# Swaps in a minibinder against a DUF3553 protein

The target is a DUF3553 domain-containing protein from Myxococcota, and the sequence here may be just one domain of it. Its site is mostly strands and loops, with hydrophobic side chains set among charged ones, many of them lysines. The binder has 63 residues in three helices. All structures and outcomes below are computed, and none has been measured.

Target: MSKAYPAGMEVDAWCTKCKLDLNHRIIAMNGDAIKRVECLTCRGHHNYRRPKSAEPEMKARKRSGTTTKKARVTAAEELRKSWEQAIMGKSPTDFIAYRISETFAAGQLLRHKKFGDGVVAEVLEGGKVAVLFEDGQKTLVHGRA

Starting binder: GLRRLVYRLIRLAYEYGDAEYLEMGYRLLRAIEMFERSPHMSERDYRQLERMARRNIRRIENQ

Backbone model:
């Protein structure tokens, strides 16, 4: 029985330089495991990492998807309740129209043309803000000239 | 073409200020630029980038 991934073969992998799931060439194996790869887009060499599209729930090793699904539904309900409390009873004049050039602070209310009414949950590094909307949290750019 | 799809993704992400899609768009644009400098990228790899661009456009439009 041949090895699943001999050196020289191509494999989909996460490119740590491009930060995309891309095609790679296997450079080295460690036993049966892929060790090193070359990205066929940027030609960078790095350790093998499986595609991010394949990872989300496999890394968690959850006992049941049902349990994970229930917890996520409850968290989403808590976020929506938090949003409702932040928005309830506010005057239209309390909201600032979202624009990428506007600078926001935690607790500020904004109105986004796509996402609707939101509240700034946190100012993040890199010119970003976490904003809570009815349908969930988004990371937006702010303060950009 | 692939470049046009990626420009559309970047424009939409910028219009909404959506940081995650803006970053994705720039990653895809950089990958296209590397592809153009290295003609050894296969048609399979080109279509992989195209699928990623189309998927992200659908997601940003439907969120």
């Amino acid at each position: 029985m041949s090895k699943a991934y001999p050196a020289g073969m191509e494999v989909d992998a996460w490119c740590t330089k491009c930060k995309l799931d891309l095609n790679h060439r296997i450079i080295a194996m460690n036993g049966d495991a892929i060790k090193r790869v070359e990205c066929l887009t940027c030609r960078g060499h790095h350790n093998y990492r499986r595609p991010k599209s394949a990872e989300p729930e496999m890394k968690a090793r959850k006992r049941s998807g049902t349990t994970t699904k229930k917890a996520r539904v409850t968290a989403a309900e808590e976020l929506r309740k938090s949003w409702e409390q932040a928005i309830m009873g506010k005057s239209p004049t309390d909201f600032i129209a979202y624009r990428i050039s506007e600078t926001f602070a935690a607790g500020q209310l904004l109105r986004h043309k796509k996402f609707g009414d939101g509240v700034v949950a946190e100012v993040l590094e890199g010119g970003k803000v976490a904003v809570l909307f009815e349908d969930g949290q988004k990371t937006l750019v702010h303060g950009r000239a | 073409g692939l470049r046009r799809l990626v420009y559309r993704l970047i424009r939409l992400a910028y219009e909404y200020g959506d940081a995650e899609y803006l970053e994705m768009g720039y990653r895809l644009l950089r990958a296209i630029e590397m592809f153009e400098r290295s003609p050894h990228m296969s048609e399979r790899d080109y279509r992989q980038l195209e699928r990623m661009a189309r998927r992200n456009i659908r997601r940003i439009e439907n969120q």

At the start, binder residues 14–19 lie along target I100, H112–K114, K128, T139 and V141. Binder M24, R27, L28 and M52 gather around target L20, and binder M34 meets target T41 and C42. Each mutant is built on the working design, the best so far, and compared with it. Swaps always refer to the binder.

## M52→K, Q63→I

Carrying M52→K and Q63→I, the binder is predicted to bind worse than the working design. The new lysine still touches target L20 but brings a charge beside it. At the binder's tip, isoleucine keeps the contacts with target K114 and F115 but cannot make glutamine's hydrogen bond to target K138. Either change could be the cost.

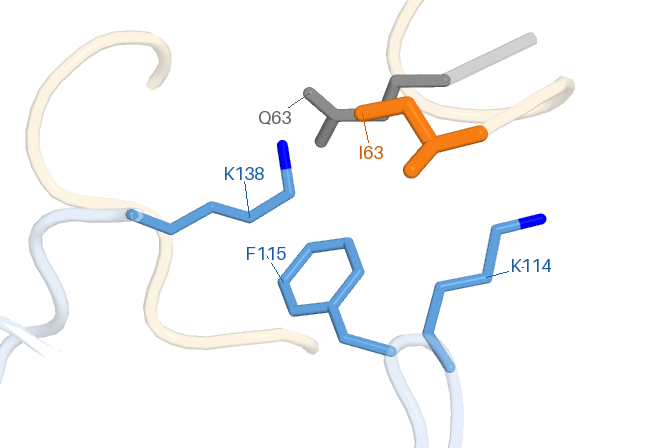
Q63→I beside target K114, F115 and K138, with the old side chain gray, the new one orange and target residues blue. Each close-up shows one of several predicted models, with close polar atoms joined by dashes; the text follows the consensus of the predictions, so the two can differ.

## A19→V, M52→I

A19→V with M52→I against the working design is a predicted tie. At the start of helix 2, valine keeps alanine's backbone hydrogen bond to target T139 and also reaches target L140 and V141. Binder I52 stays against target L20. The added contacts bring no net gain, and neither swap is kept.

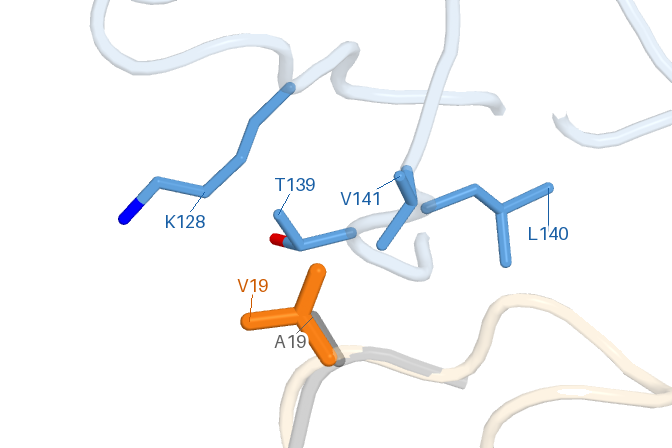
A19→V with target K128, T139, L140 and V141.

## D45→A, I60→L

The predicted call on D45→A with I60→L is no change in binding. Alanine gives up the hydrogen bond from helix 3 to target N23, which suggests that bond is dispensable. Position 60 only grazes target K114 with either side chain. The working design stands.

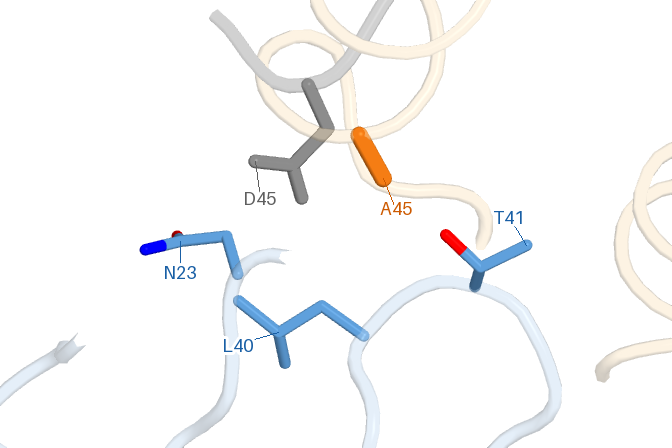
D45→A with target N23, L40 and T41.

## R27→Q, A31→Y, Q63→M

In this model, R27→Q, A31→Y and Q63→M appear to leave the binder far worse at binding. Binder R27 lay along target K19 and L20 and hydrogen-bonded to the K19 backbone, whereas the shorter glutamine makes no lasting contact. Tyrosine reaches target C18, L20 and T41, but binder M24 loses L20, so the ring may crowd helix 2. Methionine also drops the hydrogen bond to target K138.

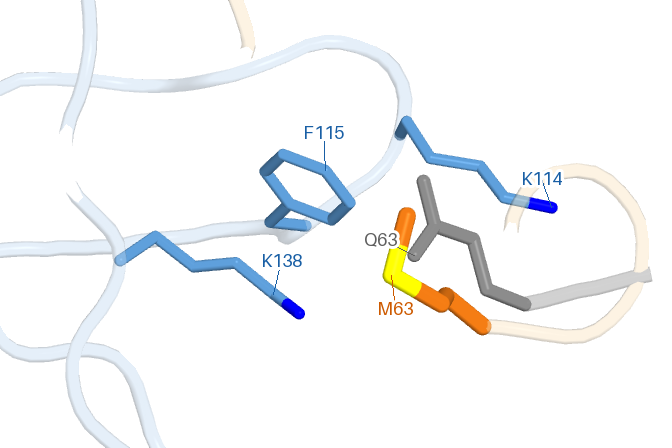
Q63→M with target K114, F115 and K138.

## E15→D, A31→N, E61→F

With E15→D, A31→N and E61→F, the binder is expected to bind worse. Aspartate keeps the salt bridge to target K113 but loses glutamate's packing against it. Asparagine gives up alanine's light touch on target L20 and T41, and binder M24 and M34 lose those same residues, respectively. Phenylalanine retains the backbone hydrogen bond to target K114. Looser packing is a plausible cause.

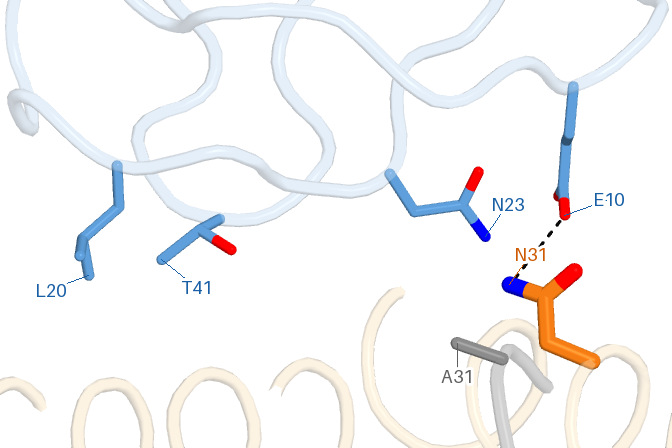
A31→N with target E10, L20, N23 and T41.

## E15→Y, M24→V

Comparing E15→Y plus M24→V with the working design, the predicted advantage goes to the working design. Tyrosine rests against target K113, and a backbone hydrogen bond forms, but the salt bridge is gone. Valine seems too short to reach target L20 as methionine did. Either loss could matter.

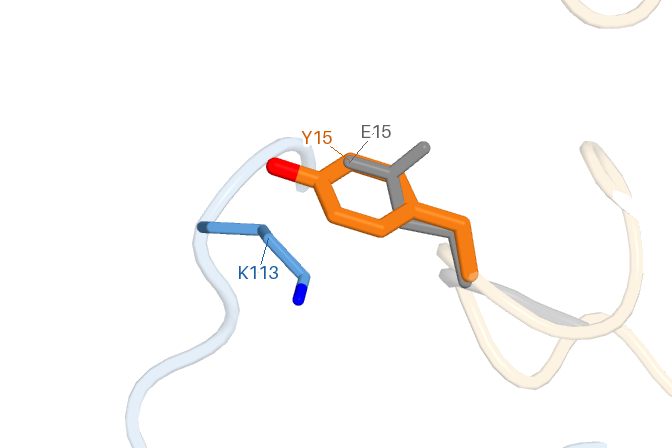
E15→Y with target K113.

## L28→Q, M34→Q, D45→L

L28→Q, M34→Q and D45→L together are predicted to reduce binding. Binder Q28 still touches target L20, but with a polar amide, and binder Q34 keeps target T41 while losing C42. Binder M24 and R27 also come off L20. Leucine at 45 gains target L22, which apparently cannot make up for the weakened helix 2 face.

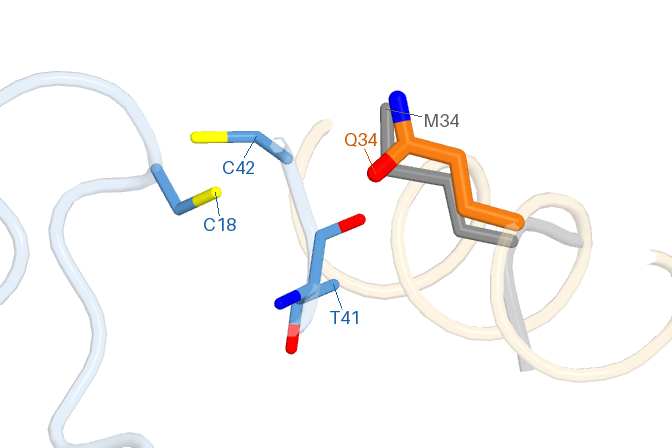
M34→Q with target C18, T41 and C42.

## L28→K, A31→E, L49→P

L28→K, A31→E and L49→P appear to leave the modelled binder far worse at binding. The mutant cannot be placed reliably on the target, so its contacts are unknown. All three original residues were at or near target L20. Charges there would be costly to bury, and proline may disrupt helix 3.

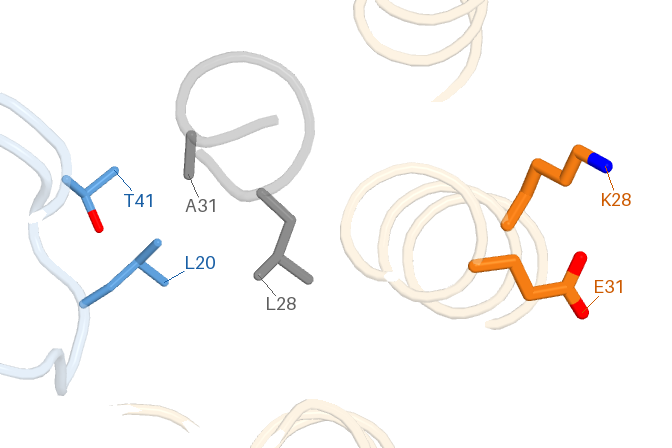
L28→K and A31→E, laid onto the earlier design's pose, with target L20 and T41.

## L12→I, A19→V

Carrying L12→I and A19→V, the binder is predicted to bind better. Valine again extends alanine's contacts to target L140 and V141, a hydrophobic stretch that suits a small branched side chain. Position 12, in helix 1, stays off the target. Since valine only tied alongside M52→I, the accompanying swap seems to matter. Both swaps enter the working design.

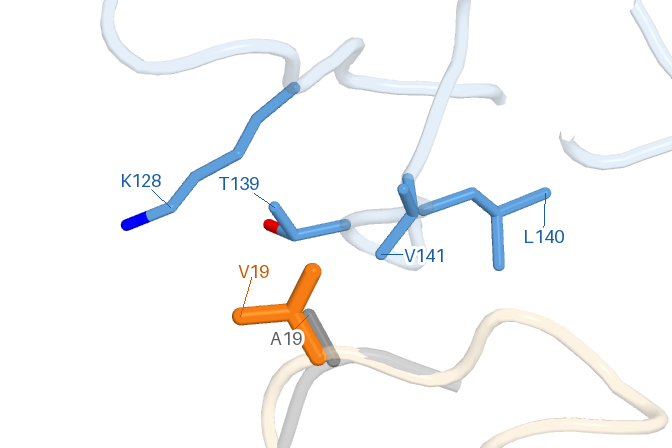
A19→V with target K128, T139, L140 and V141.

## Y14→R, Y26→E, F35→Y

Set against Y14→R, Y26→E and F35→Y, the working design has a large predicted advantage. Arginine keeps tyrosine's contact with target I100 and adds a hydrogen bond to the backbone of target A145. Binder E26 only brushes target R144, and position 35 loses its faint contact with target T41. More telling, perhaps, binder V19 loses both its packing and its backbone hydrogen bond with target T139.

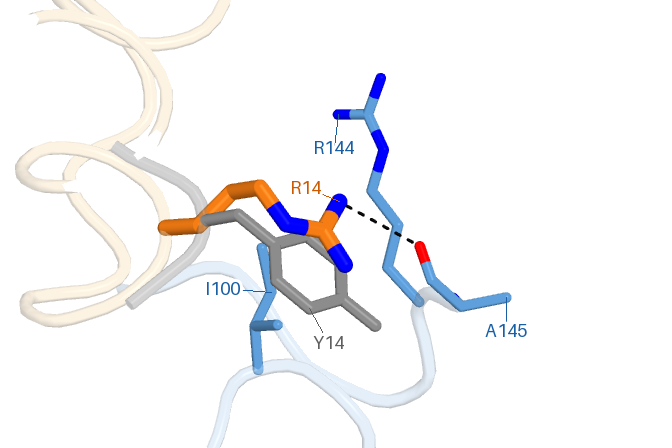
Y14→R with target I100, R144 and A145.

## M34→L, S42→D, E61→L

The prediction for M34→L, S42→D and E61→L is enhanced binding. Leucine covers target T41 and C42 as methionine did, and its lower flexibility may help. Loop position 42 stays off the target, while position 61 loses its backbone hydrogen bond to target K114. In helix 3, binder R51 gains a salt bridge to target D12, and binder M52 gains target D12 and L22. No swap can be credited alone, and all three join the working design.

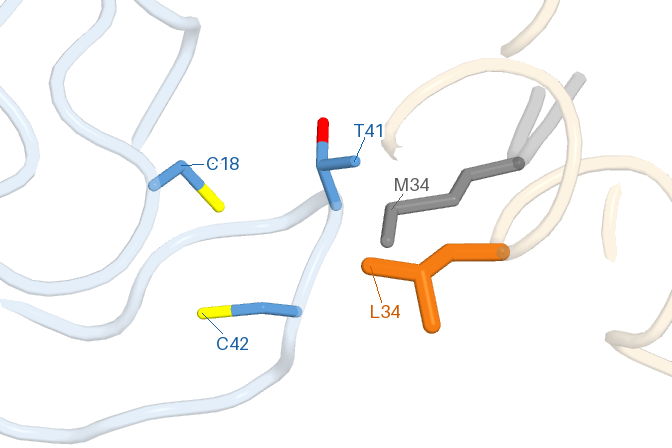
M34→L with target C18, T41 and C42.

## V19→A, I32→V, H40→Y

In this model, V19→A, I32→V and H40→Y leave the binder worse at binding. Alanine loses valine's contact with target L140. Position 32 stays off the target, and the new loop tyrosine finds target R43. The salt bridges from binder D18 to target K138 and from binder R51 to target D12 also disappear, so the cost may be spread out.

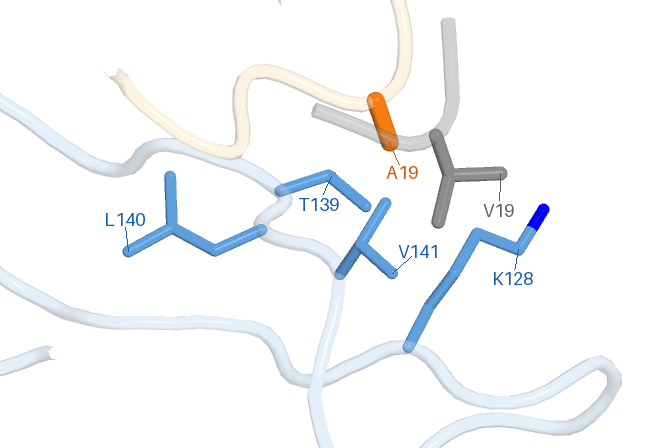
V19→A with target K128, T139, L140 and V141.

## Y14→R, Y26→E, D45→A

With Y14→R, Y26→E and D45→A, the binder is expected to bind like the working design, which stays. Arginine only skims target I100, and positions 26 and 45 are off the target before and after. Binder D18 loses its bridge to target K138 without an evident penalty. Binder V19 keeps target T139, which may be why this mutant fares better than the one pairing the first two swaps with F35→Y.

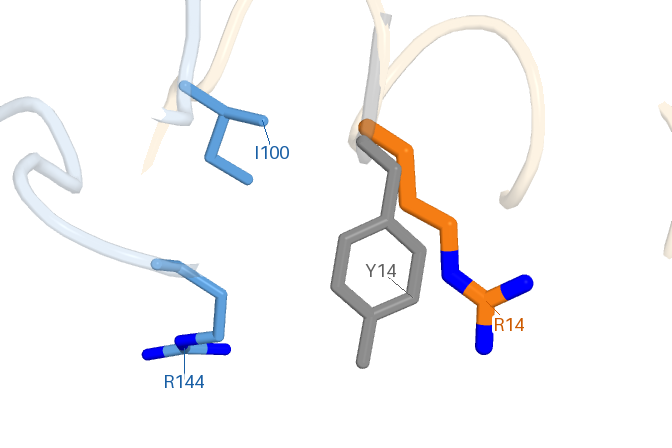
Y14→R with target I100 and R144.

## V19→A, Y26→E

V19→A with Y26→E against the working design gives the predicted advantage to the working design. Alanine touches the same target residues as valine here, and glutamate gains a salt bridge to target R144, although binder D18 loses target K138. These contacts do not clearly explain the drop. Valine may simply fill the space better.

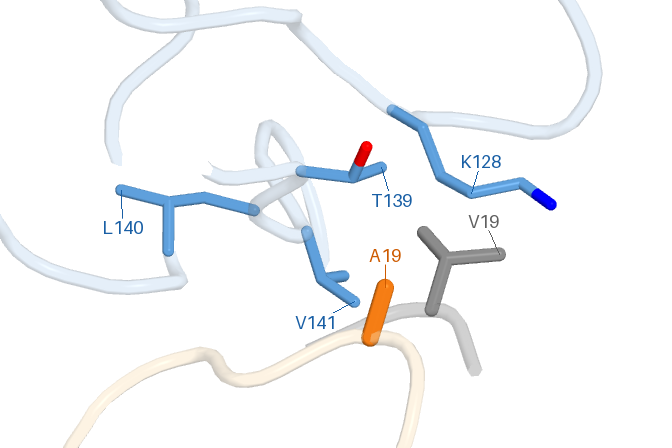
V19→A with target K128, T139, L140 and V141.

## D18→E, R51→Q

D18→E and R51→Q are predicted to reduce binding sharply. In the loop after helix 1, the longer glutamate lies against target F115 and no longer pairs with K138. Neutral glutamine loses arginine's salt bridge to target D12. Both bridges also vanish in a mutant with a smaller drop, so their loss is probably only part of the cause.

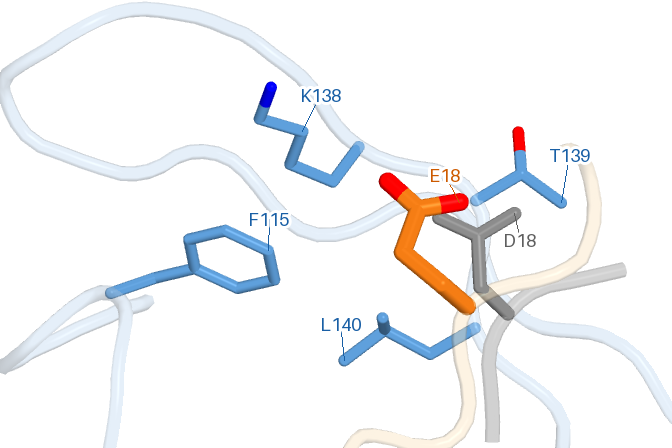
D18→E with target F115, K138, T139 and L140.

## Y14→R, I32→V

In this model, Y14→R and I32→V appear to leave the binder worse at binding. Arginine hardly reaches target I100, where tyrosine's ring was packed, and the bridges to target K138 and D12 are lost. Position 32 remains off the target. Because Y14→R also appears in a tie, trimming the isoleucine may contribute, perhaps by loosening the binder's own fold.

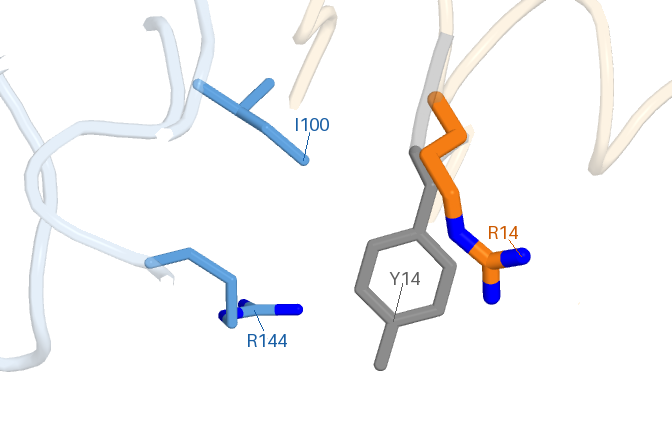
Y14→R with target I100 and R144.

## The best design

The best design carries L12→I, A19→V, M34→L, S42→D and E61→L. It is predicted to bind better than the start, with a confidently modelled interface.

Final binder: GLRRLVYRLIRIAYEYGDVEYLEMGYRLLRAIELFERSPHMDERDYRQLERMARRNIRRILNQ

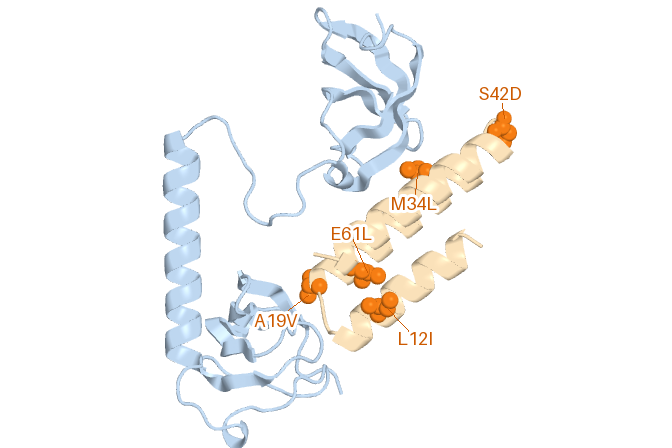
The whole final complex, with the target pale blue, the binder pale orange and side chains that differ from the start as orange spheres.

## What this target wants

The predictions favor a binder loop with backbone hydrogen bonds from Y16, G17 and V19 to target H112, V141 and T139. They lean toward valine at 19 beside target L140, tyrosine at 14 on target I100, and glutamate at 15 for target K113.

On helix 2, they favor the long or hydrophobic side chains of M24, R27 and L28 around target L20, a small residue at 31, and leucine at 34 against target T41 and C42. On helix 3, binder M52, N56 and R59 meet target D21. Binder D18 and R51 supply opposite charges for target K138 and D12, while the side chain at 45 seems to matter little.

The predictions argue against shorter or newly polar side chains around target L20, bulk at 31, proline in helix 3, and changes that pull binder residue 19 off target T139. Every swap was tested in combination, so each of these preferences is an inference.